The surface this nanobody covers, on a DNA methylase from an unclassified Wilnyevirus, runs along a helix rich in charged side chains, across a short hydrophobic stretch and onto a strand. All structures and binding outcomes here are computed predictions, not measurements.

Target sequence: MWAITATIDYVSGEWSGSKQVPTFYLDERVQGIVDRDHAKRIAAEILSTANPALILAVNMWITAERV

Starting nanobody: QVQLVESGGGSVQPGGSLRLSCVVSGYTDSVVVTGWFRQVPGKGLEWVSGIGRYLGTAYYADSVKGRFTISQDNAKNTVYLQMNSLKPEDTAMYYCAALALDTRTDRTSDYWGKGTQVTVSS

Predicted structure:
């Protein structure tokens, strides 16, 4: 089980902001996760697609901890 | 470092088709999402489509749903945009863009190609 934490910085047109994502969990057996780096990349993909209007300058800080 | 090179742009008549390609190189395993944006001179960028590298989920702007199909061949590090039923309104410079996660810094960065022109006119 991987605990994911992230902060997302948004820039869309004239607005910008930062949002702390509530901790969520990835089950390595469901997602086929093989290591920490893979967990982070899966998490980044999920978070980047959770907003379908994807913003050009979306930056994320992502950590993953095995629990 | 990630580099993106688009190809496949050109001129077609309304109702025609084109397929754009985006070849991704460098630290390709760091890429998490690849997509397409387009821009008409004097207008802002418009998001067109995207695909997740690992989960493979495809996303489309409402204006292109049912006409465009995004796909990927990760063995070739290439993303494709099949554009069917093209309209004059689809005329734009098309850019490939990628979001990559650097696992050393735990930060994402975006990378952009130079663009390929698509022109739809009689």
């Amino acid at each position: 089980m991987w605990a994911i934490t992230a902060t997302i910085d948004y820039v869309s047109g004239e607005w910008s902001g930062s949002k702390q994502v509530p901790t969520f969990y990835l089950d390595e057996r469901v997602q086929g996760i093989v290591d920490r780096d893979h967990a982070k990349r899966i998490a980044a993909e999920i978070l980047s697609t959770a907003n379908p209007a994807l913003i050009l300058a979306v930056n994320m800080w992502i950590t993953a901890e095995r629990v | 470092q990630v580099q993106l090179v688009e190809s496949g742009g050109g001129s077609v008549q309304p109702g025609g088709s084109l397929r754009l390609s985006c070849v991704v190189s460098g630290y390709t395993d760091s890429v998490v999402v690849t997509g397409w944006f387009r821009q008409v001179p004097g207008k802002g960028l418009e998001w067109v489509s995207g695909i997740g590298r690992y989960l493979g989920t495809a996303y489309y702007a409402d204006s292109v749903k049912g006409r465009f199909t995004i796909s990927q061949d990760n063995a070739k590090n290439t993303v494709y945009l099949q554009m069917n039923s093209l309209k004059p309104e689809d005329t734009a410079m098309y850019y490939c863009a990628a979001l990559a996660l650097d696992t050393r810094t735990d930060r994402t960065s975006d990378y952009w190609g130079k663009g390929t022109q698509v022109t739809v006119s009689s």

Residues are numbered sequentially along each chain, not by an antibody scheme. Every mutation is in the binder, and each mutant is built from and compared with the reference, the best design so far.

Leucine 101 to glutamine with aspartate 106 to leucine appears to impair predicted binding. In the starting CDR3, Leu101 rests against the target's Lys40 and Arg41, while Asp106 forms a salt bridge with that lysine and pairs its backbone with target Ile62. The mutant cannot be placed reliably, so its contacts are unknown, although leucine has no charge to sustain a salt bridge.

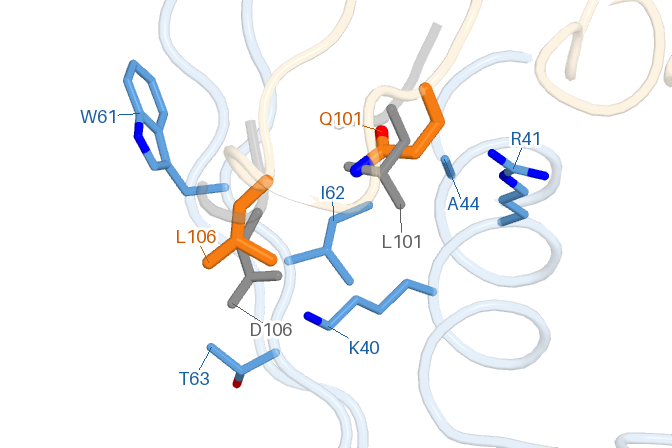
Leucine 101 to glutamine and aspartate 106 to leucine, with old side chains gray, new ones orange, and target residues including Lys40, Arg41 and Ile62 blue. Only one of the repeated predictions is pictured each time, with dashes for its possible hydrogen bonds; a bond that most other predictions lack is treated as absent in the text.

What aspartate 106 to glutamate, threonine 108 to glutamine and aspartate 110 to threonine do to modelled binding is reduce it. The binder's Asp110 has no stable partner, but its Asp106 and Thr108 pair with the target strand at Ile62 and Met60. Longer side chains might disturb that pairing, though no trustworthy structure emerges to show it.

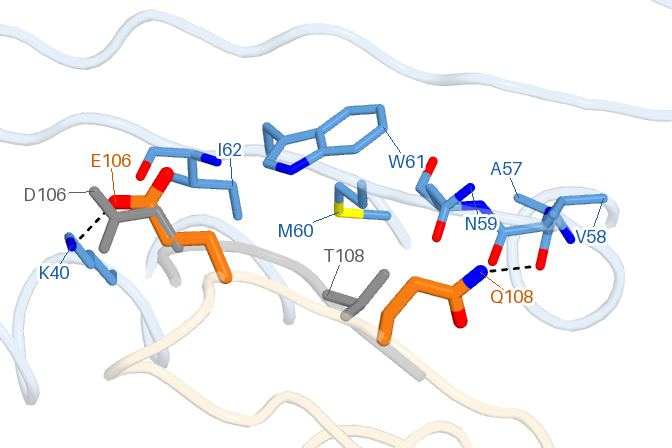
Aspartate 106 to glutamate and threonine 108 to glutamine, beside target Lys40, Met60 and Ile62.

Combining glycine 35 to tyrosine, tyrosine 54 to arginine and aspartate 106 to asparagine improves predicted binding. In CDR1, Tyr35 reaches target Ile55, where glycine offers no side chain. The new Asn106 trades the salt bridge to target Lys40 for a hydrogen bond and keeps the strand pairing. In CDR2, Arg54 brings a like charge near target Arg41, a possible cost. Credit cannot be divided, and all three mutations enter the reference.

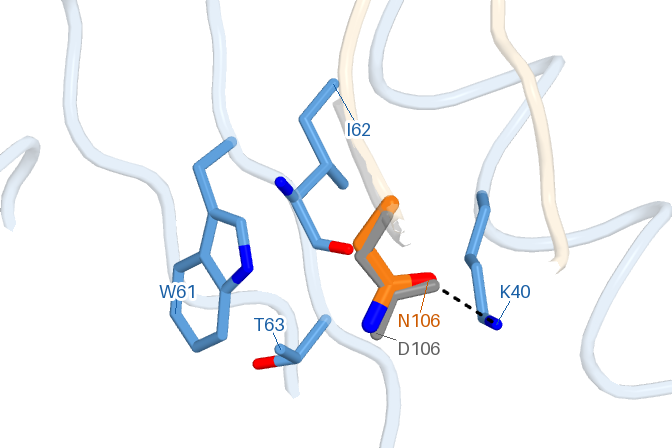
Aspartate 106 to asparagine, with target Lys40, Trp61 and Ile62.

With tyrosine 35 to leucine and leucine 101 to glutamate, computed binding moves sharply downward. The mutations replace side chains that touch the target's Ile55, Lys40 and Arg41, and no dependable binding arrangement results. Glutamate might seem suited to basic neighbours, but lysine and arginine also have long hydrocarbon stems, which may prefer leucine.

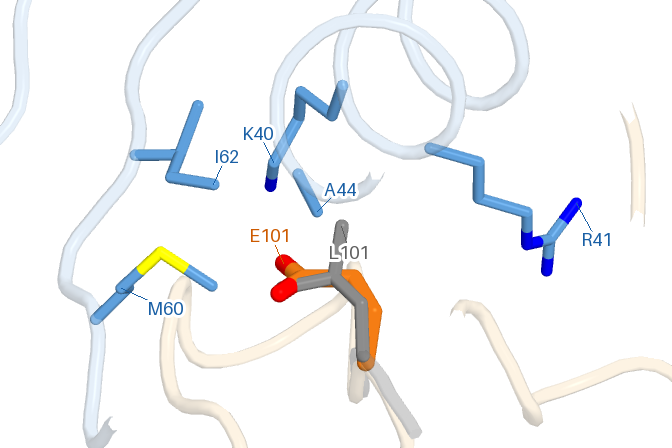
Leucine 101 to glutamate, near target Lys40, Arg41 and Ala44.

Relative to the reference, leucine 99 to isoleucine with aspartate 110 to asparagine seems to strongly favor complex formation in the prediction. The binder's Leu99 only grazes the target, whereas Ile99 settles against target Leu54 and Ile55. Unlike the unengaged aspartate, Asn110 hydrogen bonds to the target backbone at Ile55 and Ala57. An amide can donate hydrogen bonds to backbone carbonyls and a carboxylate cannot, which may explain part of the gain. Both mutations are carried forward.

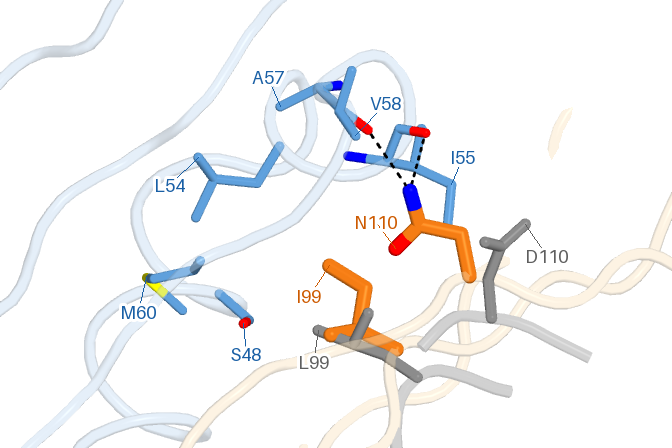
Leucine 99 to isoleucine and aspartate 110 to asparagine, with target Leu54, Ile55 and Ala57.

For tyrosine 35 to threonine with alanine 97 to valine, expected affinity is essentially unaltered. The binder's Tyr35 now hydrogen bonds to the backbone of target Ser48 and lies against Pro52 and Ile55, the last also touched by binder Ala97. Both replacements merely skim the target. Contacts gained elsewhere, including binder Phe37 against target Leu56, may compensate. The reference stays.

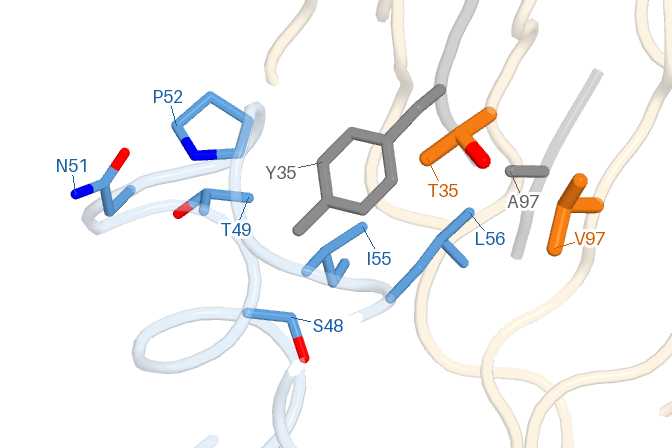
Tyrosine 35 to threonine and alanine 97 to valine, near target Ser48, Pro52, Ile55 and Leu56.

Aspartate 29 to tyrosine with threonine 105 to histidine appears to improve modelled binding. The binder's Asp29 hardly reaches target Arg41, while Tyr29 lies against it, as aromatic rings often do with arginine. Position 105 only brushes target Trp61 before and after, so the tyrosine is the likelier contributor, though it is not tested alone. Both join the reference.

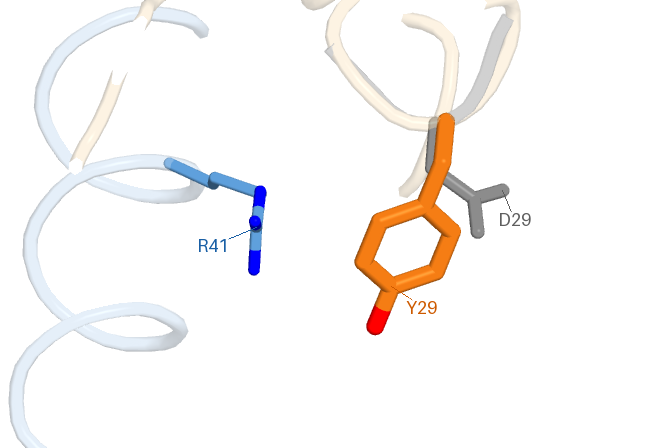
Aspartate 29 to tyrosine, beside target Arg41.

What valine 33 to threonine and leucine 101 to phenylalanine do to predicted binding is essentially nothing. The new Thr33 adds hydrogen bonds to target Ser48 and Thr49, and Phe101 exchanges target Arg41 for Ala44 and Ile62. However, binder Thr103 loses hydrogen bonds to target Asp37 and Lys40, so gains and losses may cancel. Neither mutation is kept.

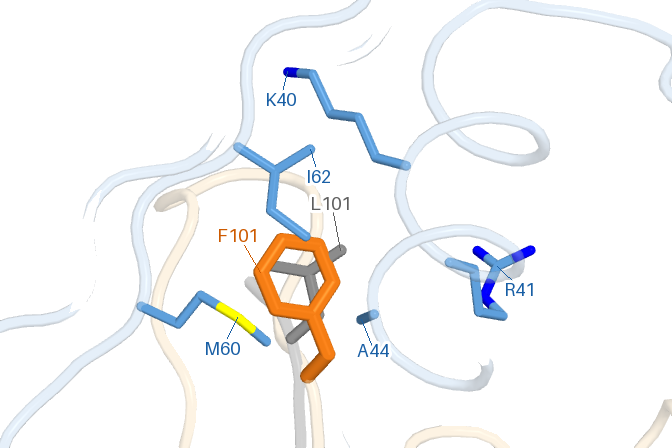
Leucine 101 to phenylalanine, among target Lys40, Arg41, Ala44 and Ile62.

Tyrosine 29 to glutamine with tyrosine 35 to tryptophan greatly weakens computed binding. The glutamine scarcely meets target Arg41. The tryptophan still touches target Ile55, but gives up the hydrogen bond to Ser48 and the contact with Pro52. Binder Ala97 and Ile99 also lose some packing, suggesting that the larger ring unsettles its neighbours.

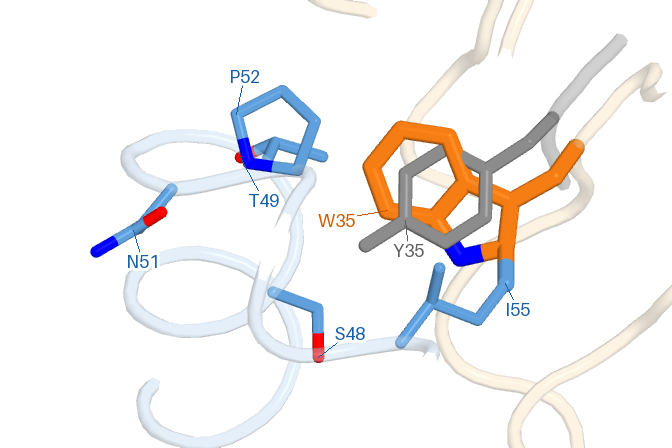
Tyrosine 35 to tryptophan, with target Ser48, Pro52 and Ile55.

With threonine 28 to valine, valine 33 to threonine and leucine 101 to phenylalanine, predicted binding shows no clear movement either way. Again Thr33 hydrogen bonds to target Ser48 and Thr49, and the phenylalanine reaches the target strand, while binder Thr103 loses its bond to target Asp37. The added mutation at position 28 seems neutral, consistent with neither residue there holding a target contact. The reference is unchanged.

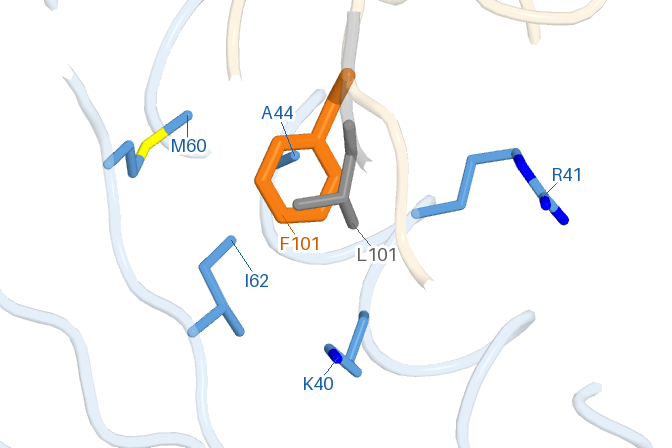
Leucine 101 to phenylalanine, near target Lys40, Ala44, Met60 and Ile62.

Against the reference, tyrosine 29 to glutamate, leucine 101 to tryptophan and asparagine 110 to aspartate seem to strongly disfavor the modelled complex. The tryptophan gains a hydrogen bond to target Asp37, but the glutamate makes little contact with target Arg41 despite their opposite charges. The restored aspartate loses the bonds to the target backbone at Ile55 and Ala57, which fits a need for a donor there.

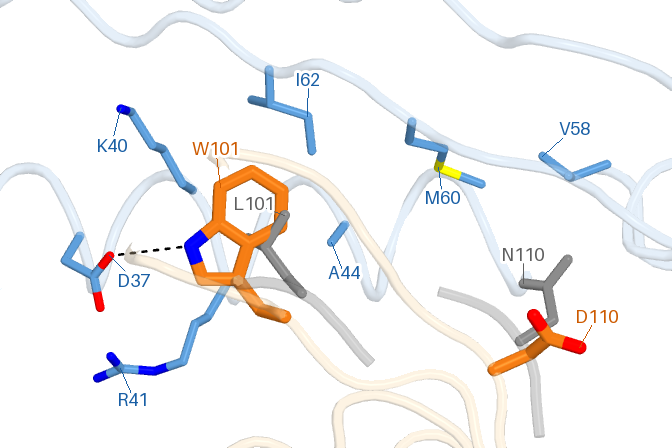
Leucine 101 to tryptophan and asparagine 110 to aspartate, with target Asp37, Lys40, Arg41 and Val58.

For tyrosine 29 to asparagine with tyrosine 35 to isoleucine, expected affinity is compromised. The asparagine only grazes target Arg41, and the isoleucine keeps target Ile55 but not Pro52 or the Ser48 hydrogen bond. Since threonine at position 35 is tolerated in an earlier mutant, losing the ring at 29 may account for much of the decline.

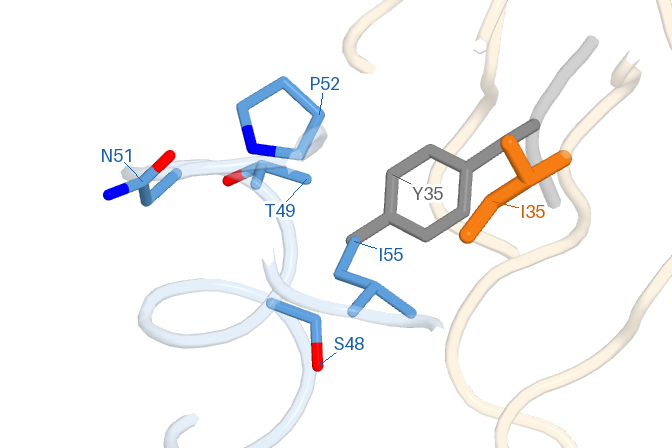
Tyrosine 35 to isoleucine, beside target Ser48, Pro52 and Ile55.

Isoleucine 51 to asparagine, asparagine 106 to tryptophan and asparagine 110 to methionine appear to impair predicted binding severely. The binder's Ile51 is marginal to the interface, but the original asparagines hydrogen bond to target Lys40 and to the target backbone at Ile55 and Ala57. Bulky hydrophobic replacements are unlikely to reproduce those bonds, though the complex is too uncertain to inspect.

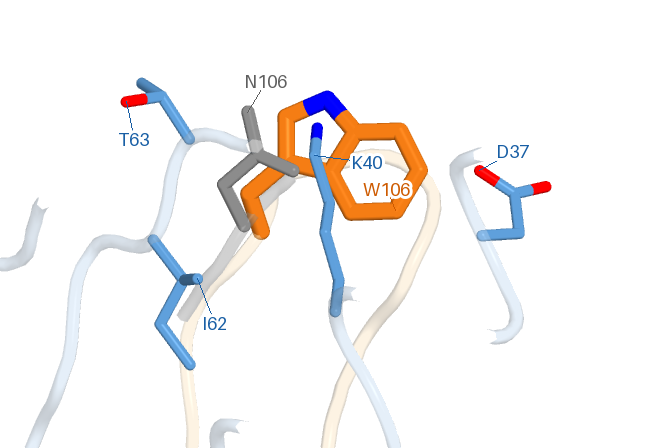
Asparagine 106 to tryptophan, near target Asp37, Lys40 and Ile62.

The effect of isoleucine 51 to histidine and arginine 54 to tyrosine on computed binding is negligible. The histidine finds no lasting partner. The tyrosine removes the like charge beside target Arg41 and loses contact with Ile42, while the backbone hydrogen bond to target Glu45 persists. That bond may matter more than the choice between these side chains. The reference stands.

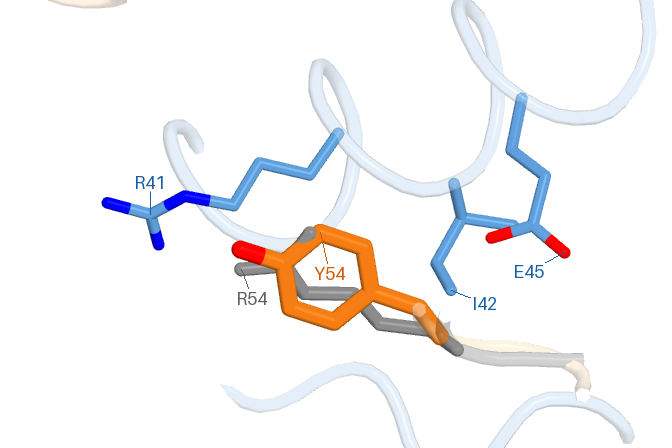
Arginine 54 to tyrosine, with target Arg41, Ile42 and Glu45.

Glycine 52 to glutamate with tyrosine 59 to glycine greatly weakens predicted binding. The new Glu52 presses a negative charge against target Glu45, and binder Arg53 loses its backbone bond to that residue. Removing the ring at position 59 also ends its contact with target Thr49. Repulsion and lost packing could both contribute.

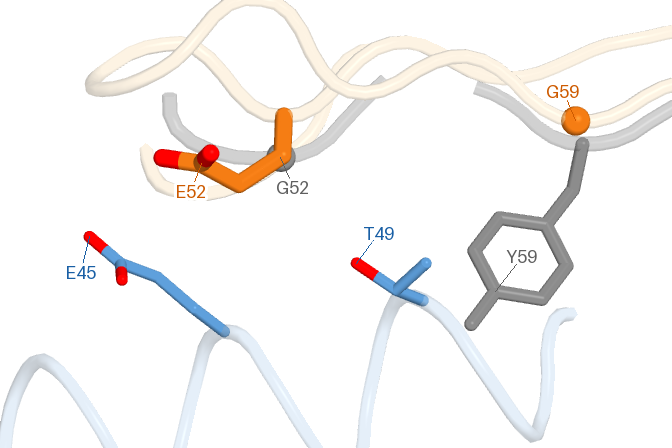
Glycine 52 to glutamate and tyrosine 59 to glycine, beside target Glu45 and Thr49.

With tyrosine 29 to tryptophan, valine 33 to isoleucine and asparagine 106 to glycine, modelled binding moves downward. The tryptophan makes a backbone hydrogen bond to target Arg41 in place of ring packing, while the isoleucine keeps valine's partners. The glycine still pairs with target Ile62 but has no side chain for Lys40, so backbone pairing alone may be insufficient.

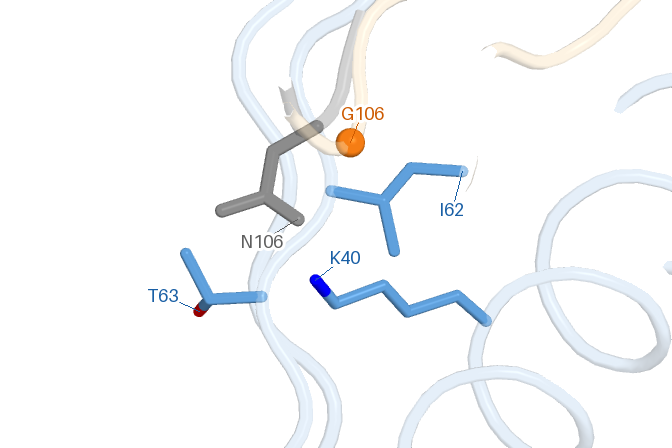
Asparagine 106 to glycine, near target Lys40, Ile62 and Thr63.

Compared with the reference, tyrosine 29 to aspartate with threonine 103 to proline seems to strongly disfavor predicted complex formation. The aspartate exchanges packing against target Arg41 for a backbone hydrogen bond. The proline stays against target Asp37 and Arg41 but, lacking threonine's hydroxyl, no longer hydrogen bonds to them. New bonds to that arginine from binder Tyr27 and Leu101 apparently do not compensate.

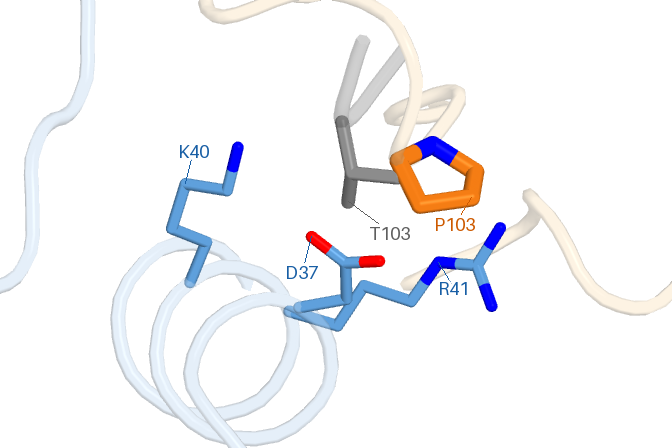
Threonine 103 to proline, with target Asp37, Lys40 and Arg41.

For tyrosine 59 to leucine with asparagine 106 to leucine, expected affinity is reduced. The binder's Leu59 still meets target Thr49. Its Leu106, however, rests on target Trp61 and loses both the hydrogen bond to Lys40 and the backbone pairing with Ile62, making it the likelier cause.

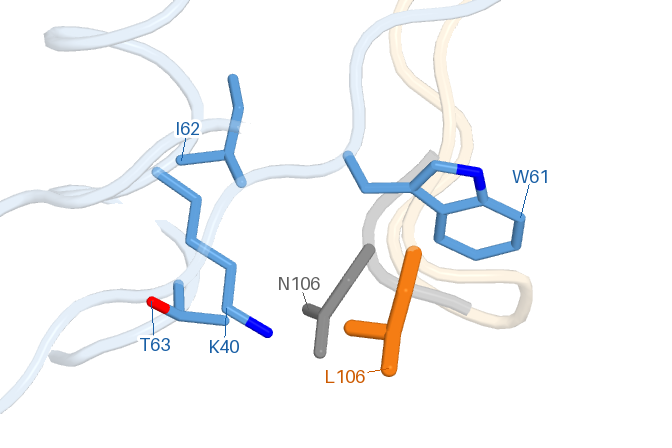
Asparagine 106 to leucine, beside target Lys40, Trp61 and Ile62.

Tyrosine 35 to glycine with asparagine 106 to glycine appears to impair computed binding greatly. Position 35 lets go of the target's Ser48, Pro52 and Ile55, and position 106 retains only its backbone bond to target Ile62. Stripping side chains from separate parts of the interface probably loosens both, and glycine may also add flexibility.

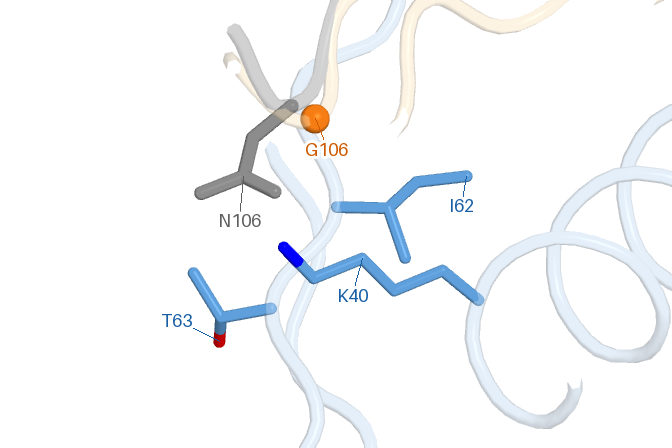
Asparagine 106 to glycine, with target Lys40, Ile62 and Thr63.

The best design overall carries aspartate 29 to tyrosine, glycine 35 to tyrosine, tyrosine 54 to arginine, leucine 99 to isoleucine, threonine 105 to histidine, aspartate 106 to asparagine and aspartate 110 to asparagine. It is predicted to bind far better than the starting nanobody, with a confidently modelled interface.

Final sequence: QVQLVESGGGSVQPGGSLRLSCVVSGYTYSVVVTYWFRQVPGKGLEWVSGIGRRLGTAYYADSVKGRFTISQDNAKNTVYLQMNSLKPEDTAMYYCAAIALDTRHNRTSNYWGKGTQVTVSS

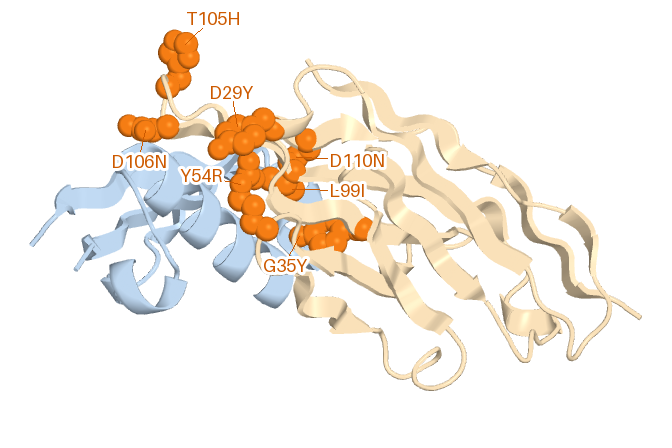
The whole final complex, with the target pale blue, the binder pale orange and side chains that differ from the start as orange spheres.

The predictions favor a binder that combines hydrogen bonds to the target's backbone with close packing around target Ile55, although mutations made in groups leave individual roles inferred. In CDR3, they favor small, neutral amides: Asn110 for the target backbone at Ile55 and Ala57, and Asn106 for target Lys40, with binder positions 106 and 108 paired along the strand. The binder's Ile99 and Tyr35 cover the hydrophobic stretch, though threonine at 35 is tolerated alongside valine at 97.

Along the charged helix, the predictions favor tyrosine at binder position 29 against target Arg41, leucine or phenylalanine at 101 against target Lys40, and threonine's hydroxyl at 103 for target Asp37 and Arg41. The CDR2 backbone holds target Glu45, while binder positions 28, 33 and 54 allow some variation.

The binder changes to avoid, each seen in combinations with weaker predicted binding, are an acid at 52, proline at 103, glycine at 59, glycine or a large hydrophobic residue at 106, and replacement of Tyr29 or Asn110. The same holds for glycine, leucine, isoleucine or tryptophan at 35, and glutamine, glutamate or tryptophan at 101. Near the target's Lys40 and Arg41, fit and hydrogen bonding appear to count for more than simply supplying an opposite charge.